# Designing a minibinder against a bacterial DUF559 domain-containing protein

The target is a DUF559 domain-containing protein from bacteria.

Target sequence: MGIGVARKFRQTSTIPEVKLWQYLRNRRFMWLKFRRQFLVGPYVVDFVCLSHKLVIELDGGQHADQLDYDNQRTEYLENLGFRVLRFWNTDVFSQFDALLEQIRQYIDI

Starting binder sequence: MSREEYVRDYQKINPFGSEFLREKGYKPIYNSVQNPSVKGDIYDFIIEAKDKDGNEVDVPMRAIKKSDNTFDIKLR

Predicted structure:
Amino acid sequence: MGIGVARKFRQTSTIPEVKLWQYLRNRRFMWLKFRRQFLVGPYVVDFVCLSHKLVIELDGGQHADQLDYDNQRTEYLENLGFRVLRFWNTDVFSQFDALLEQIRQYIDI
Amino acid sequence: MSREEYVRDYQKINPFGSEFLREKGYKPIYNSVQNPSVKGDIYDFIIEAKDKDGNEVDVPMRAIKKSDNTFDIKLR
Repeated sequence: MGIGVARKFRQTSTIPEVKLWQYLRNRRFMWLKFRRQFLVGPYVVDFVCLSHKLVIELDGGQHADQLDYDNQRTEYLENLGFRVLRFWNTDVFSQFDALLEQIRQYIDI
Repeated sequence: MSREEYVRDYQKINPFGSEFLREKGYKPIYNSVQNPSVKGDIYDFIIEAKDKDGNEVDVPMRAIKKSDNTFDIKLR
């Protein structure tokens, strides 16, 4: 069974994650500190702003059998007080300005 | 390496990384790591801490997995 697939999943950020990180890193977005690949209990989140308890997740697609895992993950994070904002990977490329504006709106509340 | 092994290894590493930093005079802020990266037996990560002057810093670190499944911790 595919050894290389598991290794790659754990070791590299995806292209959309790299693109979004360039805009979030070094307090470039609203002077807020984002961390990437941050360990929260049993989960590693794509991006988090701890001061505003905002988790941002990028998703390439889902199977029906993964919905329970995603729901459990979201519930766990929300029970700790995090808000979870999810975008499709394609939104990073085709709707990036709208994606950034949606993040800004969630932060400004 | 599976996602579960990945998370489990970093959960093991975190307290040793934090203790290593305390021995160096840092004060870790969160009970967590960020930006983990694994290549073979090399586990890179960052722990957010206060330095001796009280400034918040991101401390790049490395854990090297040994044959007995323990880790050697160092600054990166």

All structures and outcomes here are computed: a prediction, rather than an assay, decides how each variant fares.

## The interface loop and the first helix

The first variant, Y30P, is predicted to weaken binding greatly, and the starting design remains the best design so far. The binder's Y30 lies in a loop and rests against L50 of the target. With proline there, the binder has no reliable placement on the target. Proline removes the aromatic ring and also restricts the backbone, so either lost packing or a distorted loop could be responsible.

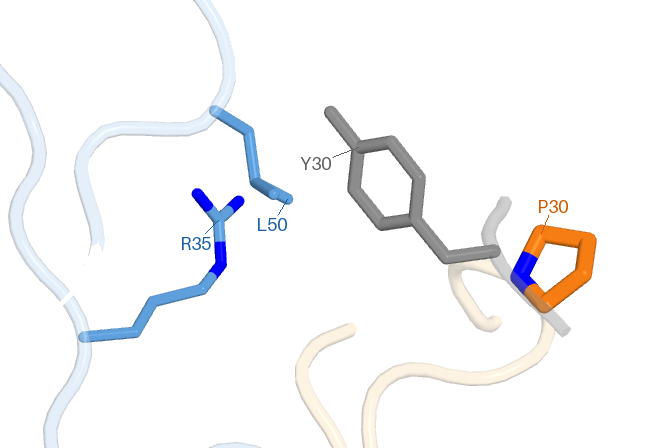
Y30P is shown beside target R35 and L50, with the old side chain in gray, the new one in orange and the target's residues in blue. Throughout, dashed lines are the polar contacts of just the one model drawn; the text goes by what most predictions agree on, which may be fewer bonds.

R3W, in the binder's first helix, comes out behind the starting design in the prediction and is not kept. The original arginine lies against the ring of target F9. Tryptophan could in principle pack on another aromatic ring, but the modelled complex is too uncertain to show such a contact. A bulky, rigid side chain may be a poor replacement for a flexible, charged one here.

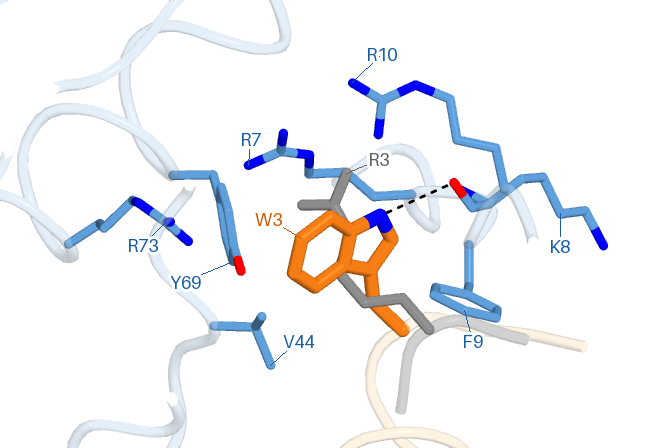
R3W is shown with nearby target residues, including F9, R10, V44 and R73.

The loop substitution V33L falls far behind in the prediction and is discarded. Binder V33 makes a backbone-to-backbone hydrogen bond with target L39 and also packs against it, whereas the leucine variant cannot be positioned with confidence. The change looks conservative, but valine branches close to the backbone and favors an extended chain. Leucine may support that geometry less well, or simply be too long.

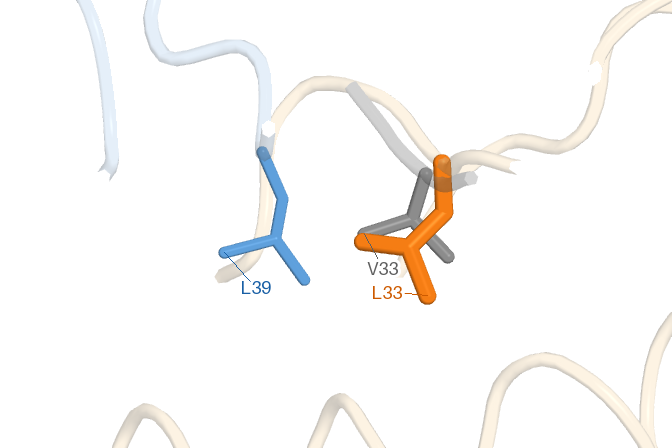
V33L is shown next to target L39.

R3A is predicted to weaken binding, so arginine stays in the first helix. Alanine removes most of the side chain that meets target F9, and no dependable arrangement of the complex emerges. Since both a larger and a smaller residue lose ground, excess bulk cannot be the whole explanation. The position seems to benefit from arginine's reach, its charge, or both.

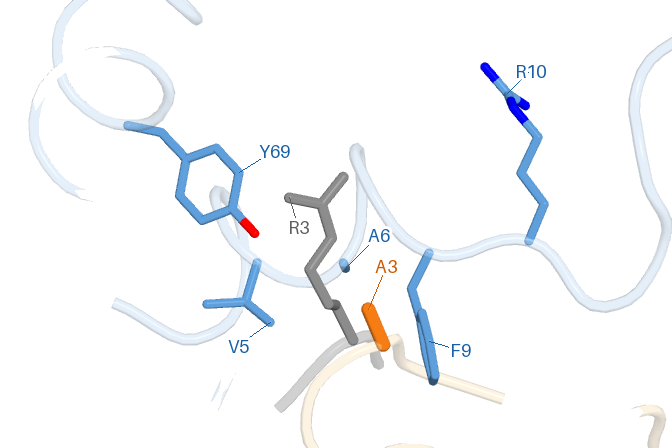
R3A is shown among target V5, A6, F9, R10 and Y69.

One helical turn further along, Y6N comes out behind in the prediction and is set aside. Binder Y6 only grazes target V44 in the starting design, and the asparagine variant's placement is uncertain. So light a contact explains little, although asparagine's smaller surface and lower preference for helices could both contribute.

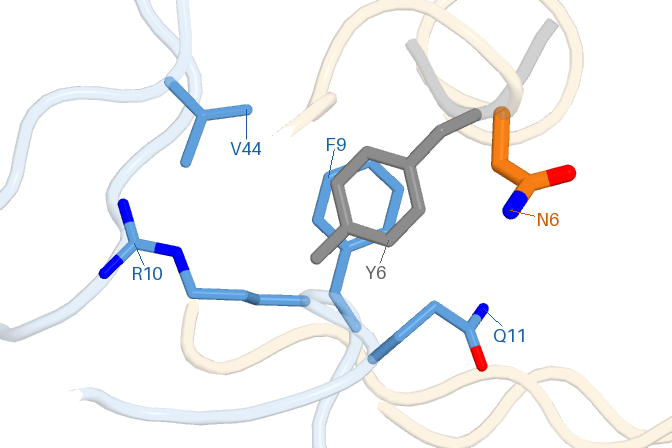
Y6N is shown with target F9, R10, Q11 and V44.

## The middle of the loop and its surroundings

A large loss of binding is predicted for Q34R, again relative to the starting design, which is retained. In the binder's loop, Q34 nestles against target R35 and F38. The arginine variant gives no trustworthy structure from which to read new contacts. A longer, positively charged side chain beside target R35 could plausibly cause crowding or repulsion.

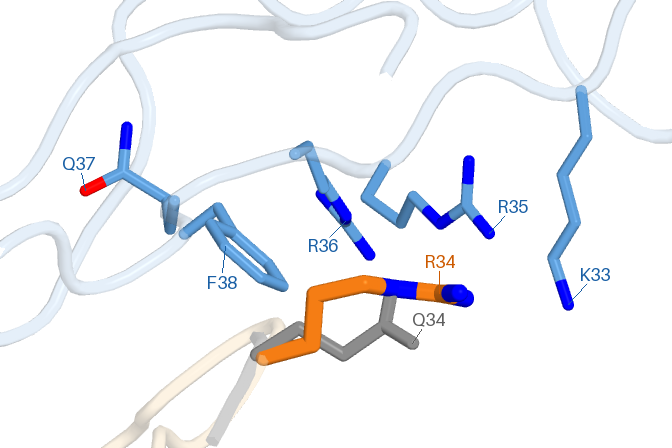
Q34R is laid onto the earlier design's pose, near target K33, R35 and F38.

Q34E, which puts the opposite charge at the same position, is predicted to weaken binding sharply and is dropped. Glutamate is close to glutamine in shape and might be expected to pair with target R35, yet the defined packing on R35 and F38 gives way to an uncertain complex. Repulsion from R35 cannot account for both results. A more consistent inference is that this site tolerates a full charge of either sign poorly.

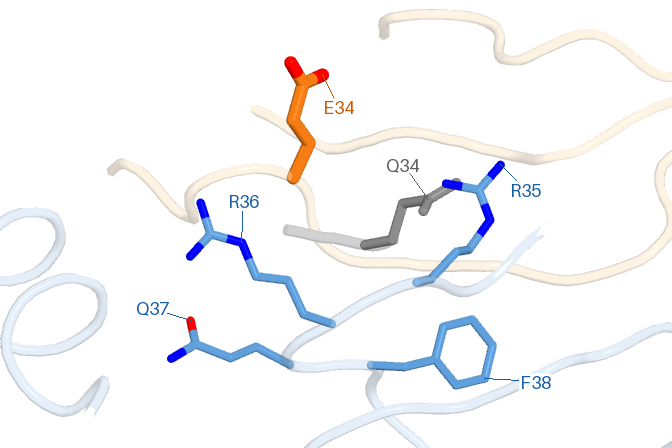
Q34E is shown against target R35, R36, Q37 and F38.

G40K, in a loop after the binder's first strand, trails the starting design in the prediction and is not adopted. Binder G40 has no persistent contact with the target, yet with lysine in its place the binding mode becomes unclear. The contacts do not explain this. Glycine permits backbone angles that other residues resist, so the cost may lie in the binder's own fold.

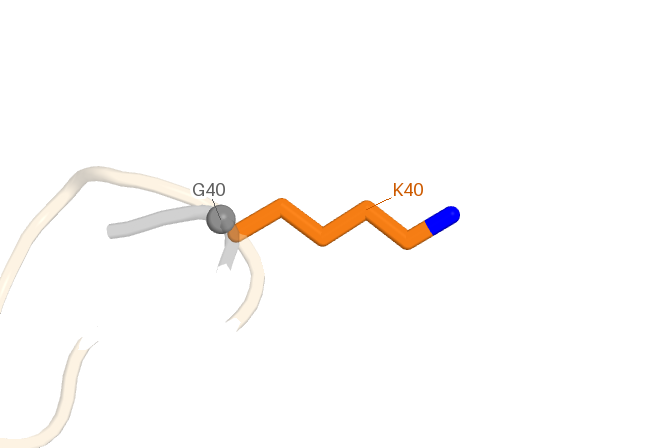
G40K is laid onto the earlier design's pose, with no target residue close enough to be drawn.

With N35I, predicted binding is much weaker, and the substitution is rejected. The backbone of binder N35 hydrogen-bonds to the backbones of target R36 and Q37, while its side chain both hydrogen-bonds to R36 and lies against it. The isoleucine variant has no well-defined position on the target. Its hydrocarbon side chain cannot form hydrogen bonds, which probably deprives the loop of a polar anchor.

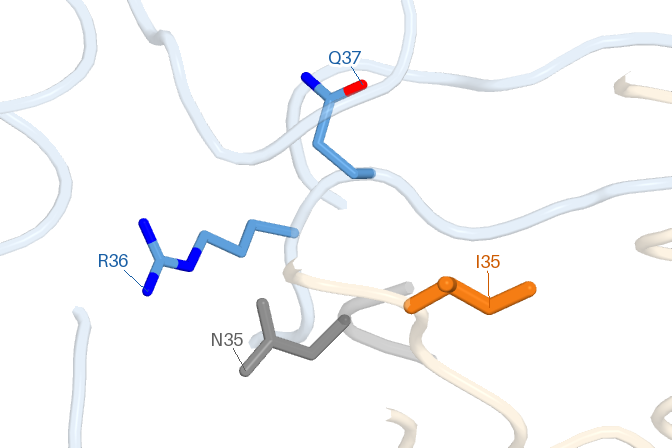
N35I is shown beside target R36 and Q37.

Q34H is predicted to strengthen binding, and this variant becomes the best design so far. Histidine sits against target R35 and F38, just as glutamine does, so the gain involves no new partner at this position. Its flat, mostly uncharged ring may fit better against the arginine and the phenyl ring. That reading agrees with the losses for arginine and glutamate, both charged and neither aromatic.

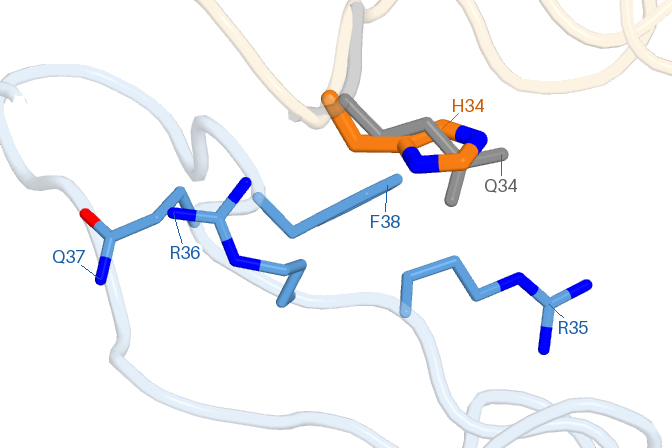
Q34H is shown with target R35, R36, Q37 and F38.

N35I, now made in the design carrying H34, comes out far behind it in the prediction and is not kept. Here too, binder N35 pairs with the backbones of target R36 and Q37 and makes a side-chain hydrogen bond to R36. Isoleucine again leaves the complex unresolved, suggesting that the neighboring histidine cannot compensate for the missing amide.

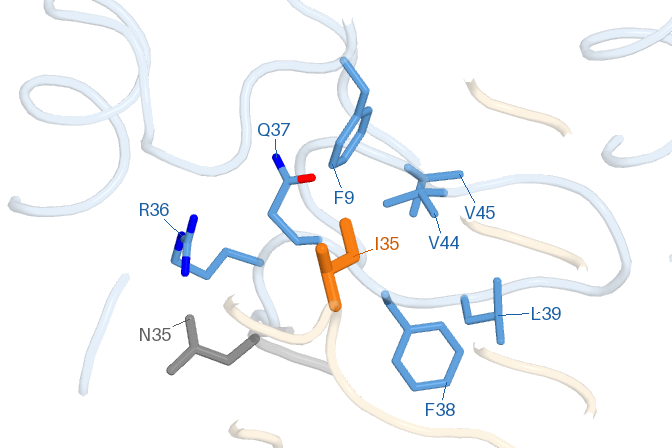
N35I is laid onto the earlier design's pose, near target residues including R36, Q37 and F38.

## The periphery, the loop and the helix

S67P, in a loop toward the binder's C-terminus, is predicted to strengthen binding greatly and joins Q34H in the best design so far. Neither serine nor proline keeps a contact with the target, but the binder shifts its position. Binder M1 gains a backbone-to-backbone hydrogen bond with target Q11, and binder R3 gains packing on target V44 and a salt bridge with target E57. Binder Y6 loses a contact with target F9. The effect appears indirect: proline may stiffen its loop and favor a different seating of the binder.

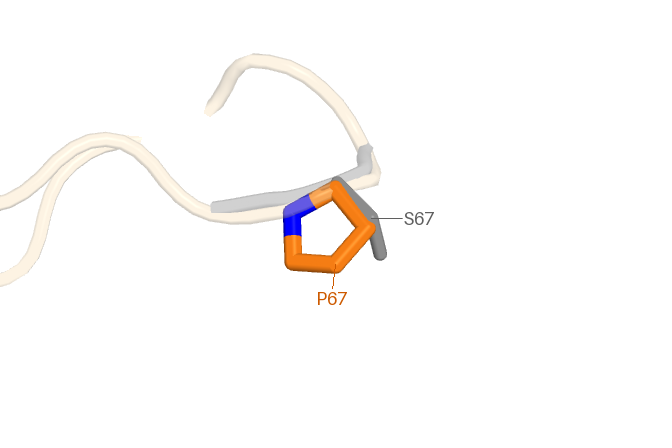
S67P is shown with the old binder laid onto the new pose and no target residue near enough to be drawn.

The prediction puts N35Q far behind the design with H34 and P67, so asparagine is retained. Glutamine keeps the backbone hydrogen bond and the packing with target R36, but loses the side-chain hydrogen bond to it. Elsewhere, binder K39 no longer rests on target F9. Because glutamine offers the same amide on a chain one methylene longer, the exact placement of that group seems to matter.

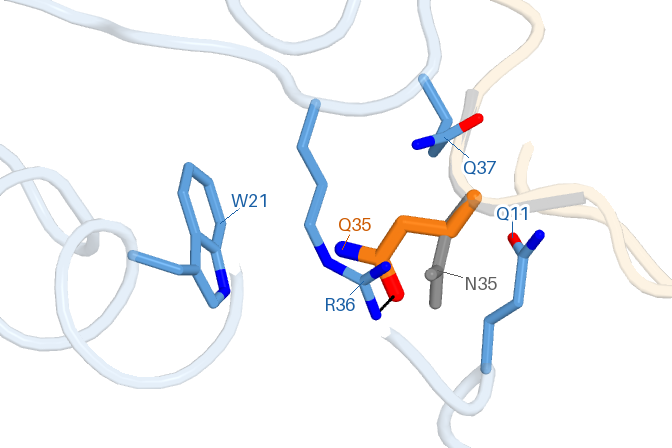
N35Q is shown near target Q11, W21, R36 and Q37, with the old binder laid onto the new pose.

R8H, in the first helix, is predicted to weaken binding substantially and is discarded. Neither residue at position 8 engages the target steadily, but the binder moves. It loses the hydrogen bond from its M1 to target Q11, the salt bridge from its R3 to target E57, and the packing of its V7 on target Y43. In exchange, the backbone of binder V38 gains a hydrogen bond to target Q11. Arginine may help stabilize or orient the helix that carries the lost contacts.

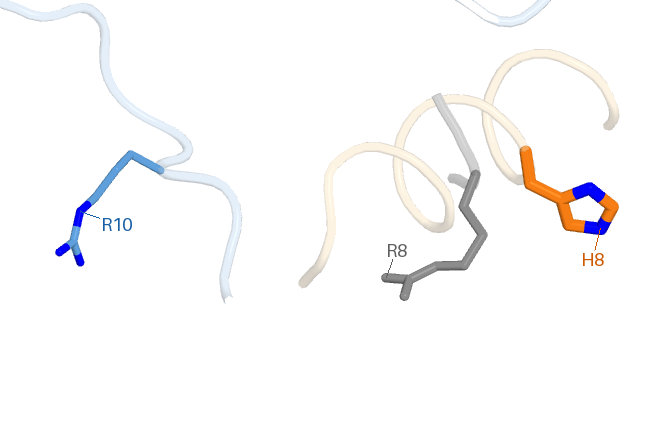
R8H is shown near target R10.

N35Y comes out far behind the best design so far in the prediction and is not carried forward. In place of asparagine's hydrogen bonds and packing with target R36, there is no credible bound arrangement. Tyrosine's hydroxyl can form hydrogen bonds, but it lies far from the backbone on a large ring. Together with isoleucine and glutamine, it points to a need for a short polar side chain.

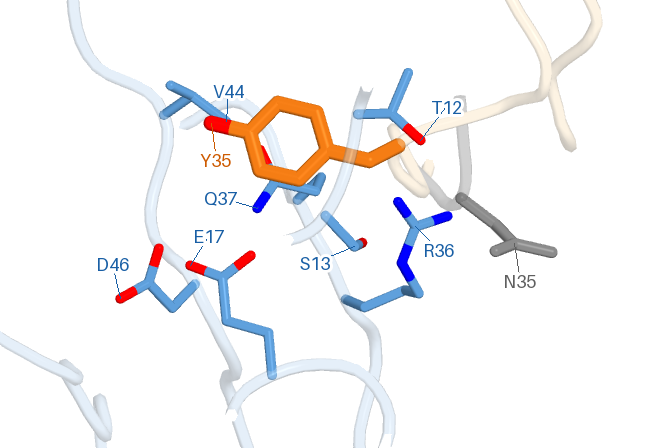
Laid onto the earlier design's pose, N35Y appears among target residues including T12, R36, Q37 and D46.

Y10M, in the first helix, is predicted to strengthen binding and is kept alongside Q34H and S67P. The tyrosine only brushes target L39, whereas methionine settles against target V44. New hydrogen bonds link binder R3 to the backbone of target V44, binder Y6 to target Q37, and binder Q11 to the backbone of target P42. Binder M1 loses its bond to target Q11, and binder R3 gives up its packing on target V44 and its salt bridge with target E57. A flexible, nonpolar side chain may let the helix fit this hydrophobic patch more closely, although the gain cannot be assigned to any one contact.

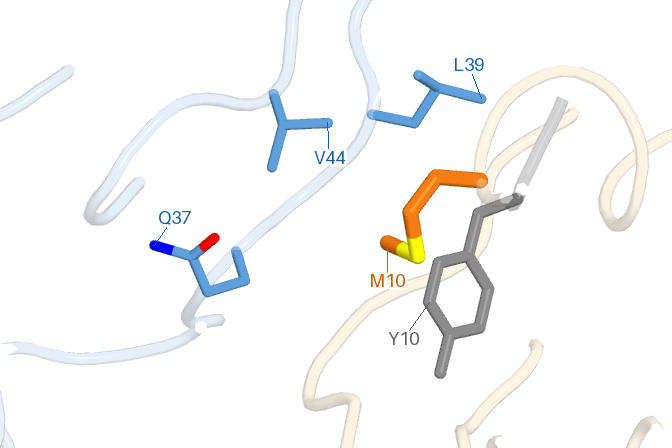
Y10M is shown with target Q37, L39 and V44.

## The interface as a whole

The best design overall carries Y10M, Q34H and S67P. It is predicted to bind far more strongly than the starting design, and its interface is modelled with confidence.

Final binder sequence: MSREEYVRDMQKINPFGSEFLREKGYKPIYNSVHNPSVKGDIYDFIIEAKDKDGNEVDVPMRAIKKPDNTFDIKLR

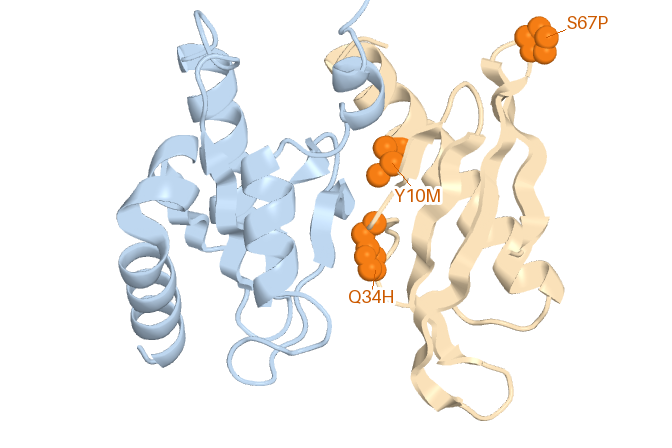
The whole final complex is shown with the target in pale blue, the binder in pale orange and the side chains changed by Y10M, Q34H and S67P as orange spheres.

The predictions favor a binder loop that runs along the target strand from R35 to L39, held by backbone hydrogen bonds from binder V33 to target L39 and from binder N35 to target R36. Among the residues tried, they prefer tyrosine at binder position 30 against target L50, valine at 33, histidine at 34 against target R35 and F38, and asparagine at 35 for its side-chain bond to target R36. Binder E48 forms salt bridges with target K33 and R35, and binder D58 with target K33, although no variant tests these acidic residues.

The binder's first helix supplies a second surface, where Y6, V7 and M10 gather around target V44. Here the predictions favor flexible, nonpolar methionine at position 10, tyrosine at 6 and arginine at 3, even though that arginine ends up near the like charge of target R73. They also prefer R8, G40 and P67 in the binder, none of which steadily touches the target.

The changes to avoid, by the same predictions, are above all proline at binder position 30, leucine at 33, a charge of either sign at 34, a longer or nonpolar side chain at 35, and histidine at 8. Along the target strand, even one extra methylene on the binder can carry a large predicted cost.